Interviewer: The target is a DNA-binding protein from Acinetobacter.

Target sequence: MNKRPTKIDRMTPEEKLVHTKQFWIAPNDAVFPPETIAVVFNVSLSWLQLKRCTGDGIPFTKGARKISYQKSDVIDYFDRQKLNSTSMQAAN

Starting minibinder: SLAEELRRAYFLRRYEELIEEIIAEMEEGIRKLSKAEAEGKPAREVYEEYYERVKKKIEESREEFREVVGQKFRMMADVLMMIMDELKEKYVN

The predicted pose of the binder on its target:
Amino acid sequence: MNKRPTKIDRMTPEEKLVHTKQFWIAPNDAVFPPETIAVVFNVSLSWLQLKRCTGDGIPFTKGARKISYQKSDVIDYFDRQKLNSTSMQAAN
Amino acid sequence: SLAEELRRAYFLRRYEELIEEIIAEMEEGIRKLSKAEAEGKPAREVYEEYYERVKKKIEESREEFREVVGQKFRMMADVLMMIMDELKEKYVN
């Protein structure tokens, strides 16, 4: 249950498309903030944070107090999960 | 086998190219919607024209590549459709 709008909830559809394009056209070693991953794979920022804390999520780096994910690591993670289309709906 | 791996790589690349084309069409549609709004013109006909094309291409990519398209591409297609729905709410009412 979400009590407050998240950063993703405040995004316009144009902003969401920009994130989606940037991720898709980038080289495999490009890095992205959690917001991009949340938009592109329809997962919550809270889910990403939980997985960082438990250590069983997408590999990430932390530099300059910012979390970054590499495109290839994100793609490999979701390929390994063999998820049904609905398994990422826990953020709702 | 090598033949199966090459076939899978071919279809995954074709699917990626189609998704890139779909995104380019959505960007063009956004420019036309923004222009219609700025000119005070109704956006419904613009939205319906490109929505039908984009939706059709998305659905064809799912059917064409069903067996070789991974979970990541199916989730991407769903998000693109969600973005289209949000564009309709914003510009068409």
């Amino acid at each position: 249950m979400n009590k407050r709008p998240t950063k993703i909830d405040r995004m316009t559809p144009e902003e969401k498309l920009v994130h989606t394009k940037q991720f898709w056209i980038a080289p495999n070693d490009a890095v992205f903030p959690p917001e991009t991953i949340a938009v592109v794979f329809n997962v919550s920022l809270s889910w990403l944070q939980l997985k960082r804390c438990t250590g069983d999520g997408i590999p990430f780096t932390k530099g300059a107090r910012k979390i970054s994910y590499q495109k290839s690591d994100v793609i490999d993670y979701f390929d390994r999960q063999k998820l049904n289309s609905t398994s990422m709906q826990a953020a709702n | 086998s090598l033949a199966e791996e090459l076939r899978r790589a071919y279809f995954l690349r074709r699917y990626e190219e189609l998704i890139e084309e779909i995104i380019a069409e959505m960007e063009e549609g956004i420019r036309k919607l923004s222009k219609a709004e700025a000119e005070g013109k109704p956006a419904r006909e613009v939205y319906e024209e490109y929505y039908e094309r984009v939706k059709k291409k998305i659905e064809e990519s799912r059917e064409e590549f069903r067996e070789v398209v991974g979970q990541k591409f199916r989730m991407m297609a769903d998000v693109l459709m969600m973005i289209m729905d949000e564009l309709k709410e914003k510009y068409v009412n």

All structures and effects described here are unverified predictions, computed rather than measured.

The binder's Ile83, on helix 3, rests against target Pro13, Lys16 and Leu17. How does I83W affect binding strength?

Designer: Predicted strength drops sharply. The binder shifts, position 83 loses Leu17, and binder Glu27 loses its salt bridge to target Lys21. Tryptophan is probably too bulky here.

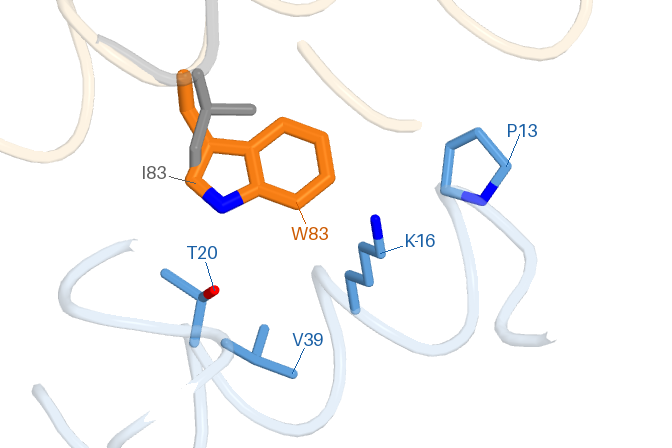
I83W with the old binder laid onto the new pose: old side chain gray, new orange, and target Pro13, Lys16, Thr20 and Val39 blue. Only one of the repeated predictions is pictured each time, with dashes for its possible hydrogen bonds; the description keeps to bonds found in a majority of the models.

Interviewer: Binder Glu16, on helix 1, has no stable contact. Which way does E16D move affinity?

Designer: Predicted affinity stays about level. The shorter aspartate finds no partner either, which may explain why. The starting design remains the incumbent.

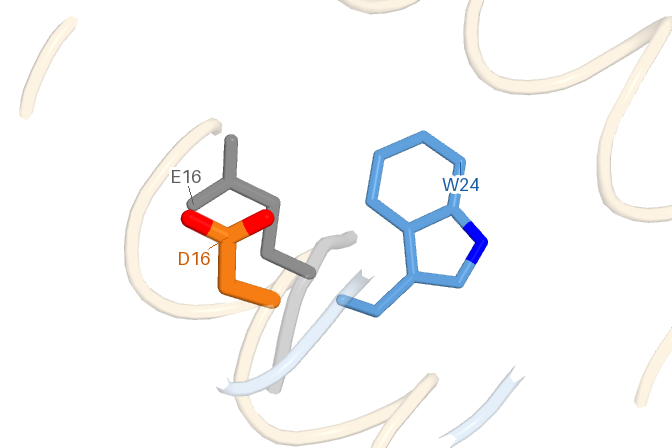
E16D near target Trp24.

Interviewer: Binder Ile19 on helix 1 touches target Trp24, while Gly70 on helix 3 has no lasting contact. Does I19A with G70P sacrifice strength?

Designer: No, predicted strength improves, and both mutations carry forward. Ala19 still touches Trp24, while binder Glu20 and Ile23 gain target Ile25 and Thr20, respectively. Alanine may let helix 1 settle closer, or proline may stiffen the backbone; their effects cannot be separated.

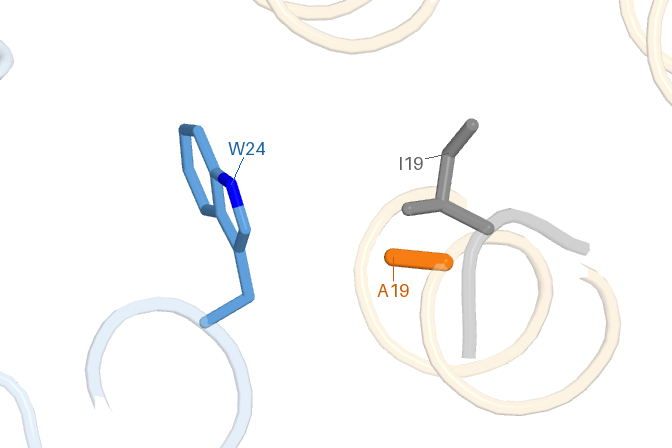
I19A beside target Trp24.

Interviewer: Binder Glu16 now forms a salt bridge with target Lys71. Could E16L boost binding?

Designer: No, it is expected to reduce binding. Leucine gives up the bridge and only grazes target Trp24, though these contacts alone do not settle the cause.

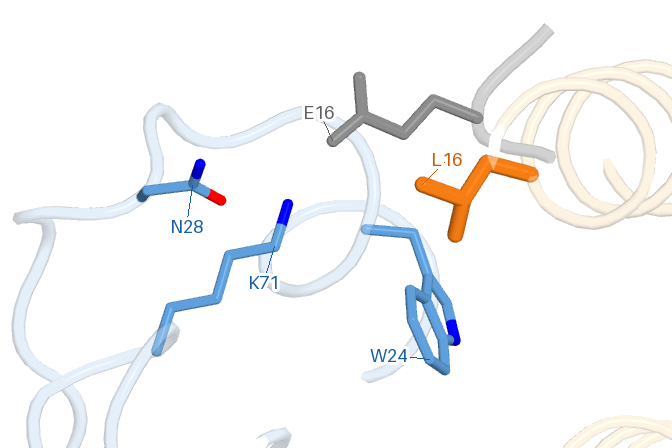
E16L with target Trp24, Asn28 and Lys71.

Interviewer: Binder Ala19 touches target Trp24, and Met75 on helix 3 lies against target Phe41 and Phe78. Classify the effect of A19K with M75N.

Designer: Greatly decreased binding is predicted. Neither new residue holds a contact, and the pose shifts. Polar side chains probably suit these aromatic surfaces poorly, though either mutation could dominate.

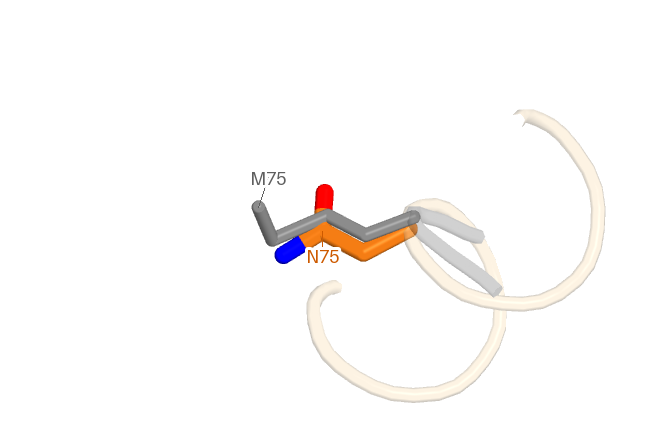
M75N, with the old binder laid onto the new pose.

Interviewer: How does E16I, replacing the glutamate paired with target Lys71, compare with the incumbent?

Designer: It matches closely in predicted affinity and is not kept. Like leucine, isoleucine loses the bridge and brushes target Trp24. The bridge therefore seems dispensable, and the contacts don't explain why leucine fares worse.

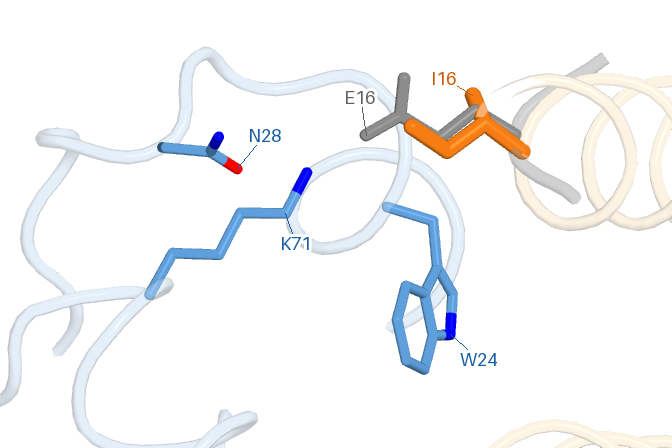
E16I with target Trp24, Asn28 and Lys71.

Interviewer: On helix 3, binder Glu86 and Leu87 touch target Pro13, and Glu86 forms a salt bridge with target Lys16. What is the impact of E86F with L87I?

Designer: Computed strength falls steeply. Both residues still reach Pro13, but phenylalanine cannot pair with the lysine's charge. That loss plausibly matters, though L87I may contribute.

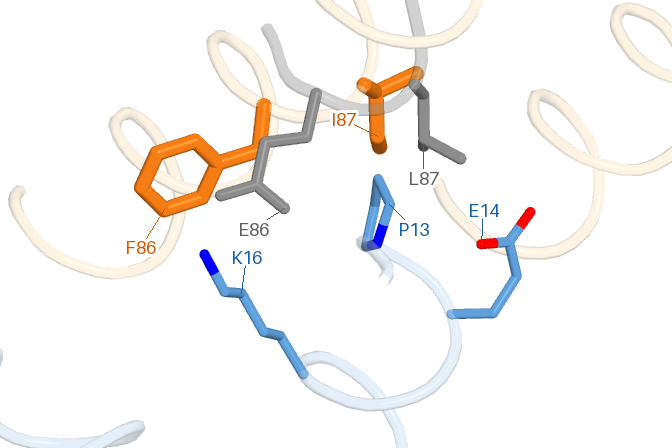
E86F and L87I with target Pro13, Glu14 and Lys16.

Interviewer: Where does affinity go when E86K alone replaces that partner of target Lys16?

Designer: Far downward, by prediction. The new lysine keeps target Pro13 but loses Lys16 entirely, probably because like charges now face each other.

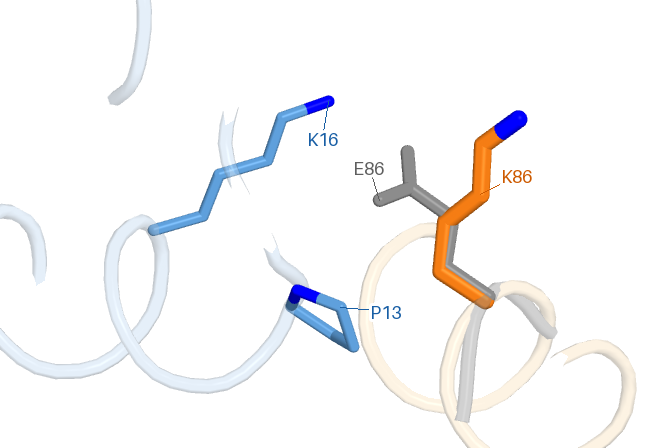
E86K with target Pro13 and Lys16.

Interviewer: Binder Leu12 on helix 1 grazes target Asn28, and Ile83 sits against target Pro13, Lys16 and Leu17. Does L12K with I83E sacrifice strength?

Designer: Yes, a great deal of predicted strength. The binder shifts, Lys12 skims target Pro27, and Glu83 trades those neighbours for a hydrogen bond to target Thr20. A charge in this greasy site seems costly, although L12K could share the blame.

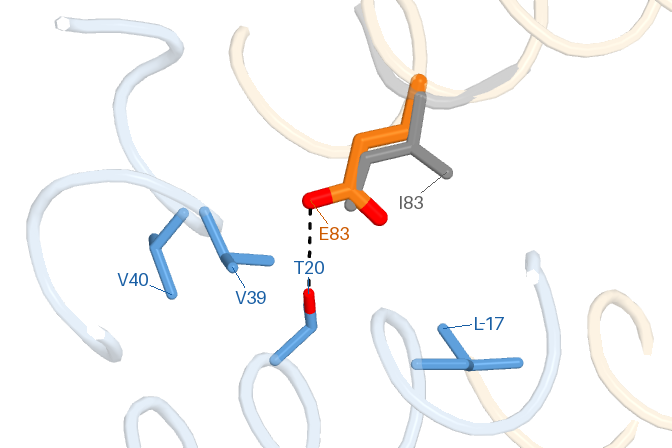
I83E with target Leu17, Thr20, Val39 and Val40, the old binder laid onto the new pose.

Interviewer: Binder Ile23 on helix 1 contacts target Leu17, Thr20 and Lys21. Could I23V boost binding?

Designer: No, modelled binding stays level, and the incumbent stands. Valine loses Thr20 but keeps the other two, so a smaller branched side chain apparently suffices.

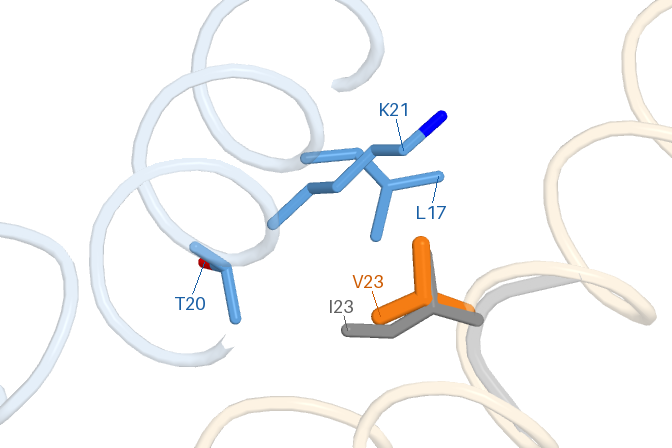
I23V with target Leu17, Thr20 and Lys21.

Interviewer: Binder Ile30 on helix 1 touches target Glu14, and Glu86 pairs with target Lys16. How would you classify I30Y with E86R?

Designer: As a large predicted decrease. No reliable bound arrangement emerges, so there are no contacts to interpret. Repulsion from Lys16 would fit the E86K result, but the tyrosine's role is unknown.

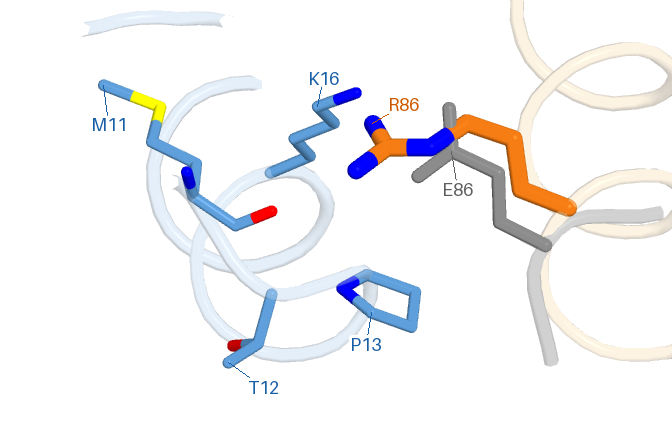
E86R near target Pro13 and Lys16, the variant laid onto the earlier design's pose.

Interviewer: Binder Val79 and Met82, on helix 3, both lean on target Asn42. How does V79W with M82N compare with the incumbent?

Designer: Its predicted affinity falls far short. Trp79 adds contacts with target Lys16, Val39 and Val40, with hydrogen bonds to Thr20 and the Val39 backbone, while Asn82 disengages. Crowding or the lost methionine packing may outweigh those gains.

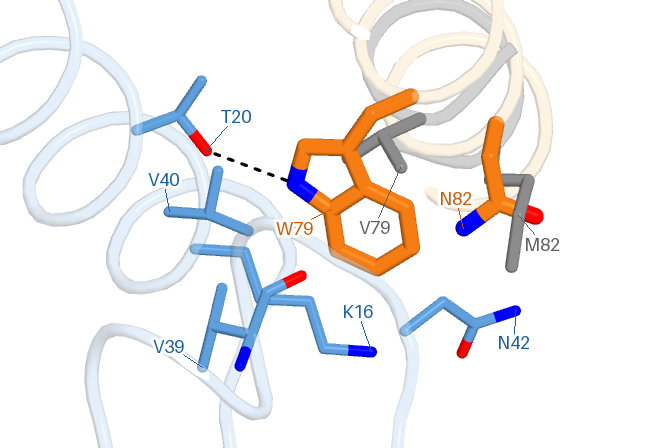
V79W and M82N with target Lys16, Thr20, Val39, Val40 and Asn42.

Interviewer: Binder Glu16 and Glu86 pair with target Lys71 and Lys16, respectively. What does E16D with E86K do?

Designer: Predicted strength decreases. Both bridges go: Asp16 only grazes target Trp24 and Lys71, and Lys86 keeps just Pro13. Charge reversal is the likely cause, though the contacts don't explain why the loss is milder than with E86K alone.

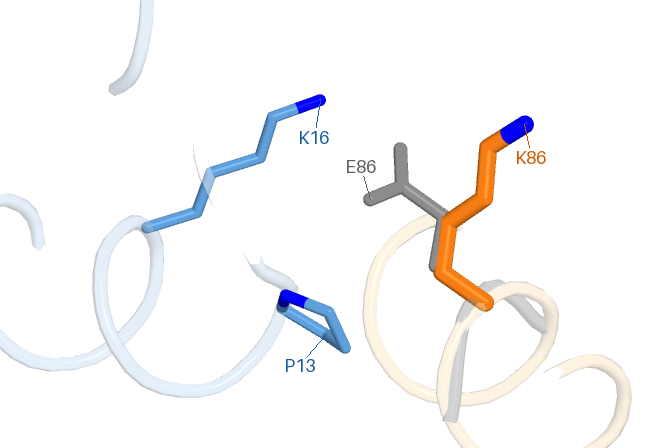
E86K beside target Pro13 and Lys16.

Interviewer: Binder Glu27 on helix 1 forms a salt bridge with target Lys21. Which way does E27L move affinity?

Designer: Steeply downward, as modelled. Leucine leaves Lys21 for target Leu17, and that hydrophobic contact apparently cannot replace the charge pair.

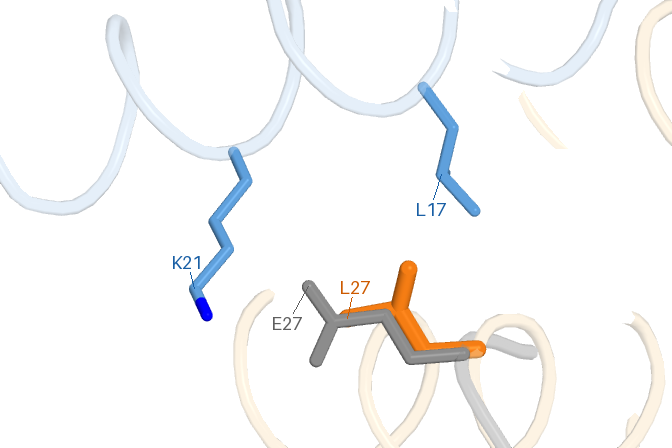
E27L with target Leu17 and Lys21.

Interviewer: On helix 1, binder Ile23 and Met26 share target Leu17, and Ile23 also meets Thr20 and Lys21. Does I23Y with M26D cost strength?

Designer: Yes, the predicted cost is large. Tyr23 retains only Lys21, and Asp26 sets a charge against Leu17. Either excess bulk or misplaced polarity could be responsible.

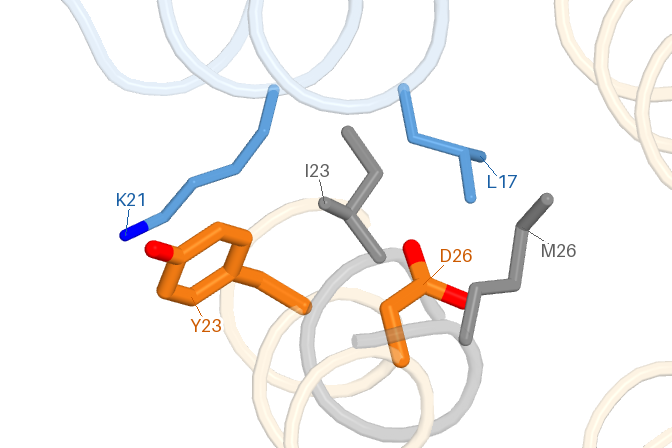
I23Y and M26D with target Leu17 and Lys21, the old binder laid onto the new pose.

Interviewer: Binder Lys72 on helix 3 touches target Ile75 and forms a salt bridge with Asp79. Could K72L boost binding?

Designer: Yes, it is predicted to, and this design becomes the incumbent. Leucine only brushes target Phe41 and Ile75, but binder Val79 gains target Val40 and Phe41. Helix 3 may sit better against this hydrophobic patch, outweighing the lost bridge.

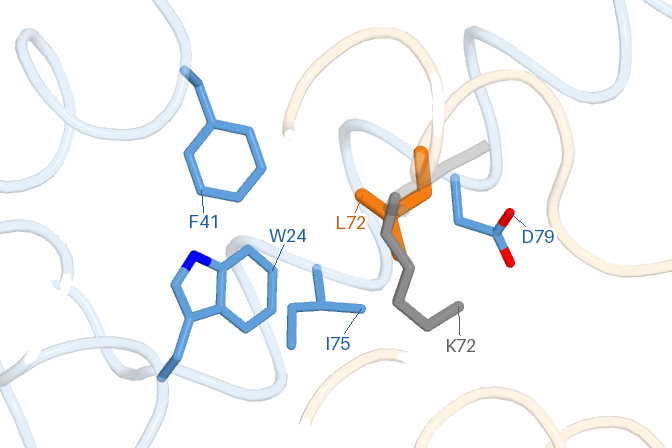
K72L with target Trp24, Phe41, Ile75 and Asp79.

Interviewer: Binder Glu16 now touches target Trp24 besides pairing with Lys71, and Met75 meets target Phe41 and Phe78. Classify E16K with M75Y.

Designer: Predicted binding is essentially unchanged, so neither is kept. The new lysine touches target Ile25, and tyrosine retains both phenylalanines. Both positions seem tolerant of these changes, unless opposing effects cancel.

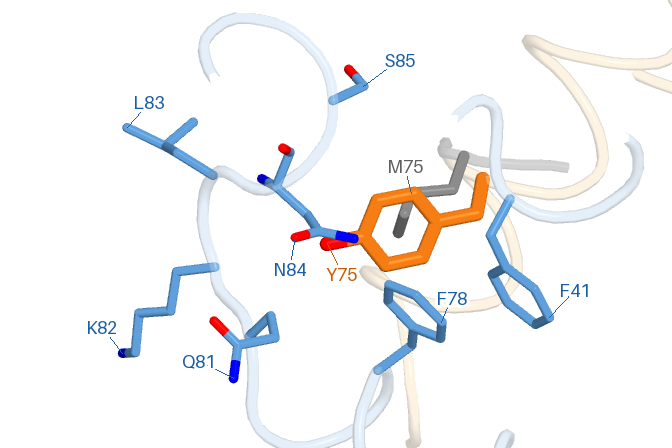
M75Y with target residues including Phe41, Phe78 and Leu83.

Interviewer: Binder Tyr15 on helix 1 rests on target Trp24, while Pro42, in a binder loop, has no stable contact. How does Y15L with P42S compare with the incumbent?

Designer: It outperforms it in predicted affinity, and both mutations stay. Leu15 keeps Trp24, which binder Met76 gains and Glu16 loses, while binder Leu12 and Leu72 settle onto target Ile75. The smaller leucine may permit closer packing, but P42S could also contribute.

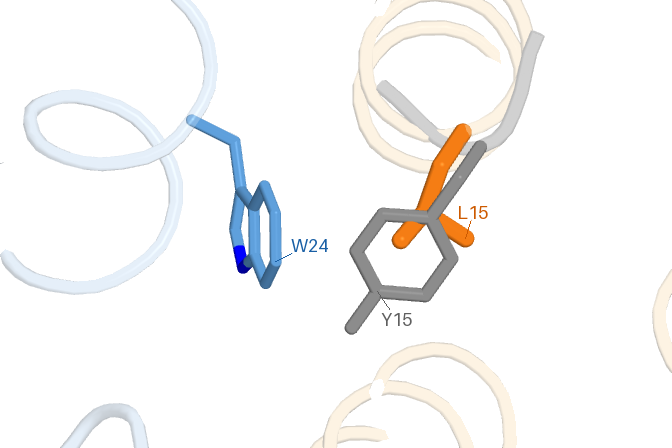
Y15L beside target Trp24.

Interviewer: Which design is best overall?

Designer: The one carrying Y15L, I19A, P42S, G70P and K72L. It is predicted to bind far better than the start, with a confidently modelled interface.

Final sequence: SLAEELRRAYFLRRLEELAEEIIAEMEEGIRKLSKAEAEGKSAREVYEEYYERVKKKIEESREEFREVVPQLFRMMADVLMMIMDELKEKYVN

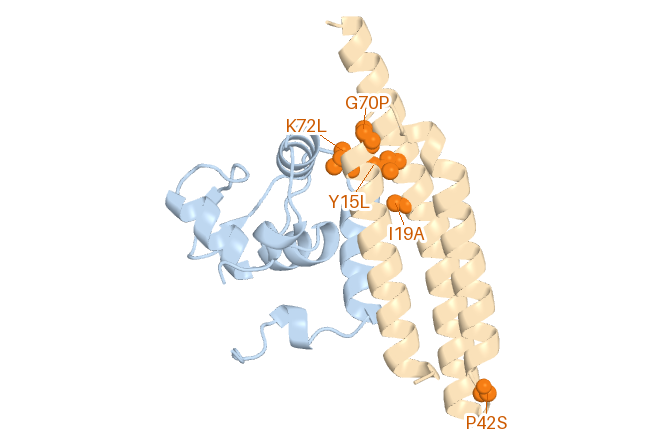
The final complex, with the target pale blue, the binder pale orange and side chains that differ from the start as orange spheres.

Interviewer: What does this target want from a binder?

Designer: The predictions favor a closely fitted hydrophobic face across helices 1 and 3. Binder Leu15 and the small Ala19 join Met76 around target Trp24. Isoleucine or valine at 23, with Met26, covers target Leu17, and Ile83 fits beside target Pro13. Binder Leu72, Val79 and methionine at 75, or perhaps tyrosine, cover the patch around target Phe41, Ile75 and Phe78.

They also favor glutamates at binder positions 27 and 86, facing target Lys21 and Lys16, whereas the salt bridges from positions 16 and 72 appear expendable. They disfavor a positive charge at 86 and tryptophan at 83. Less certainly, since those mutations come in pairs, they disfavor bulky aromatics at 23 and 79 and polar replacements within the hydrophobic face.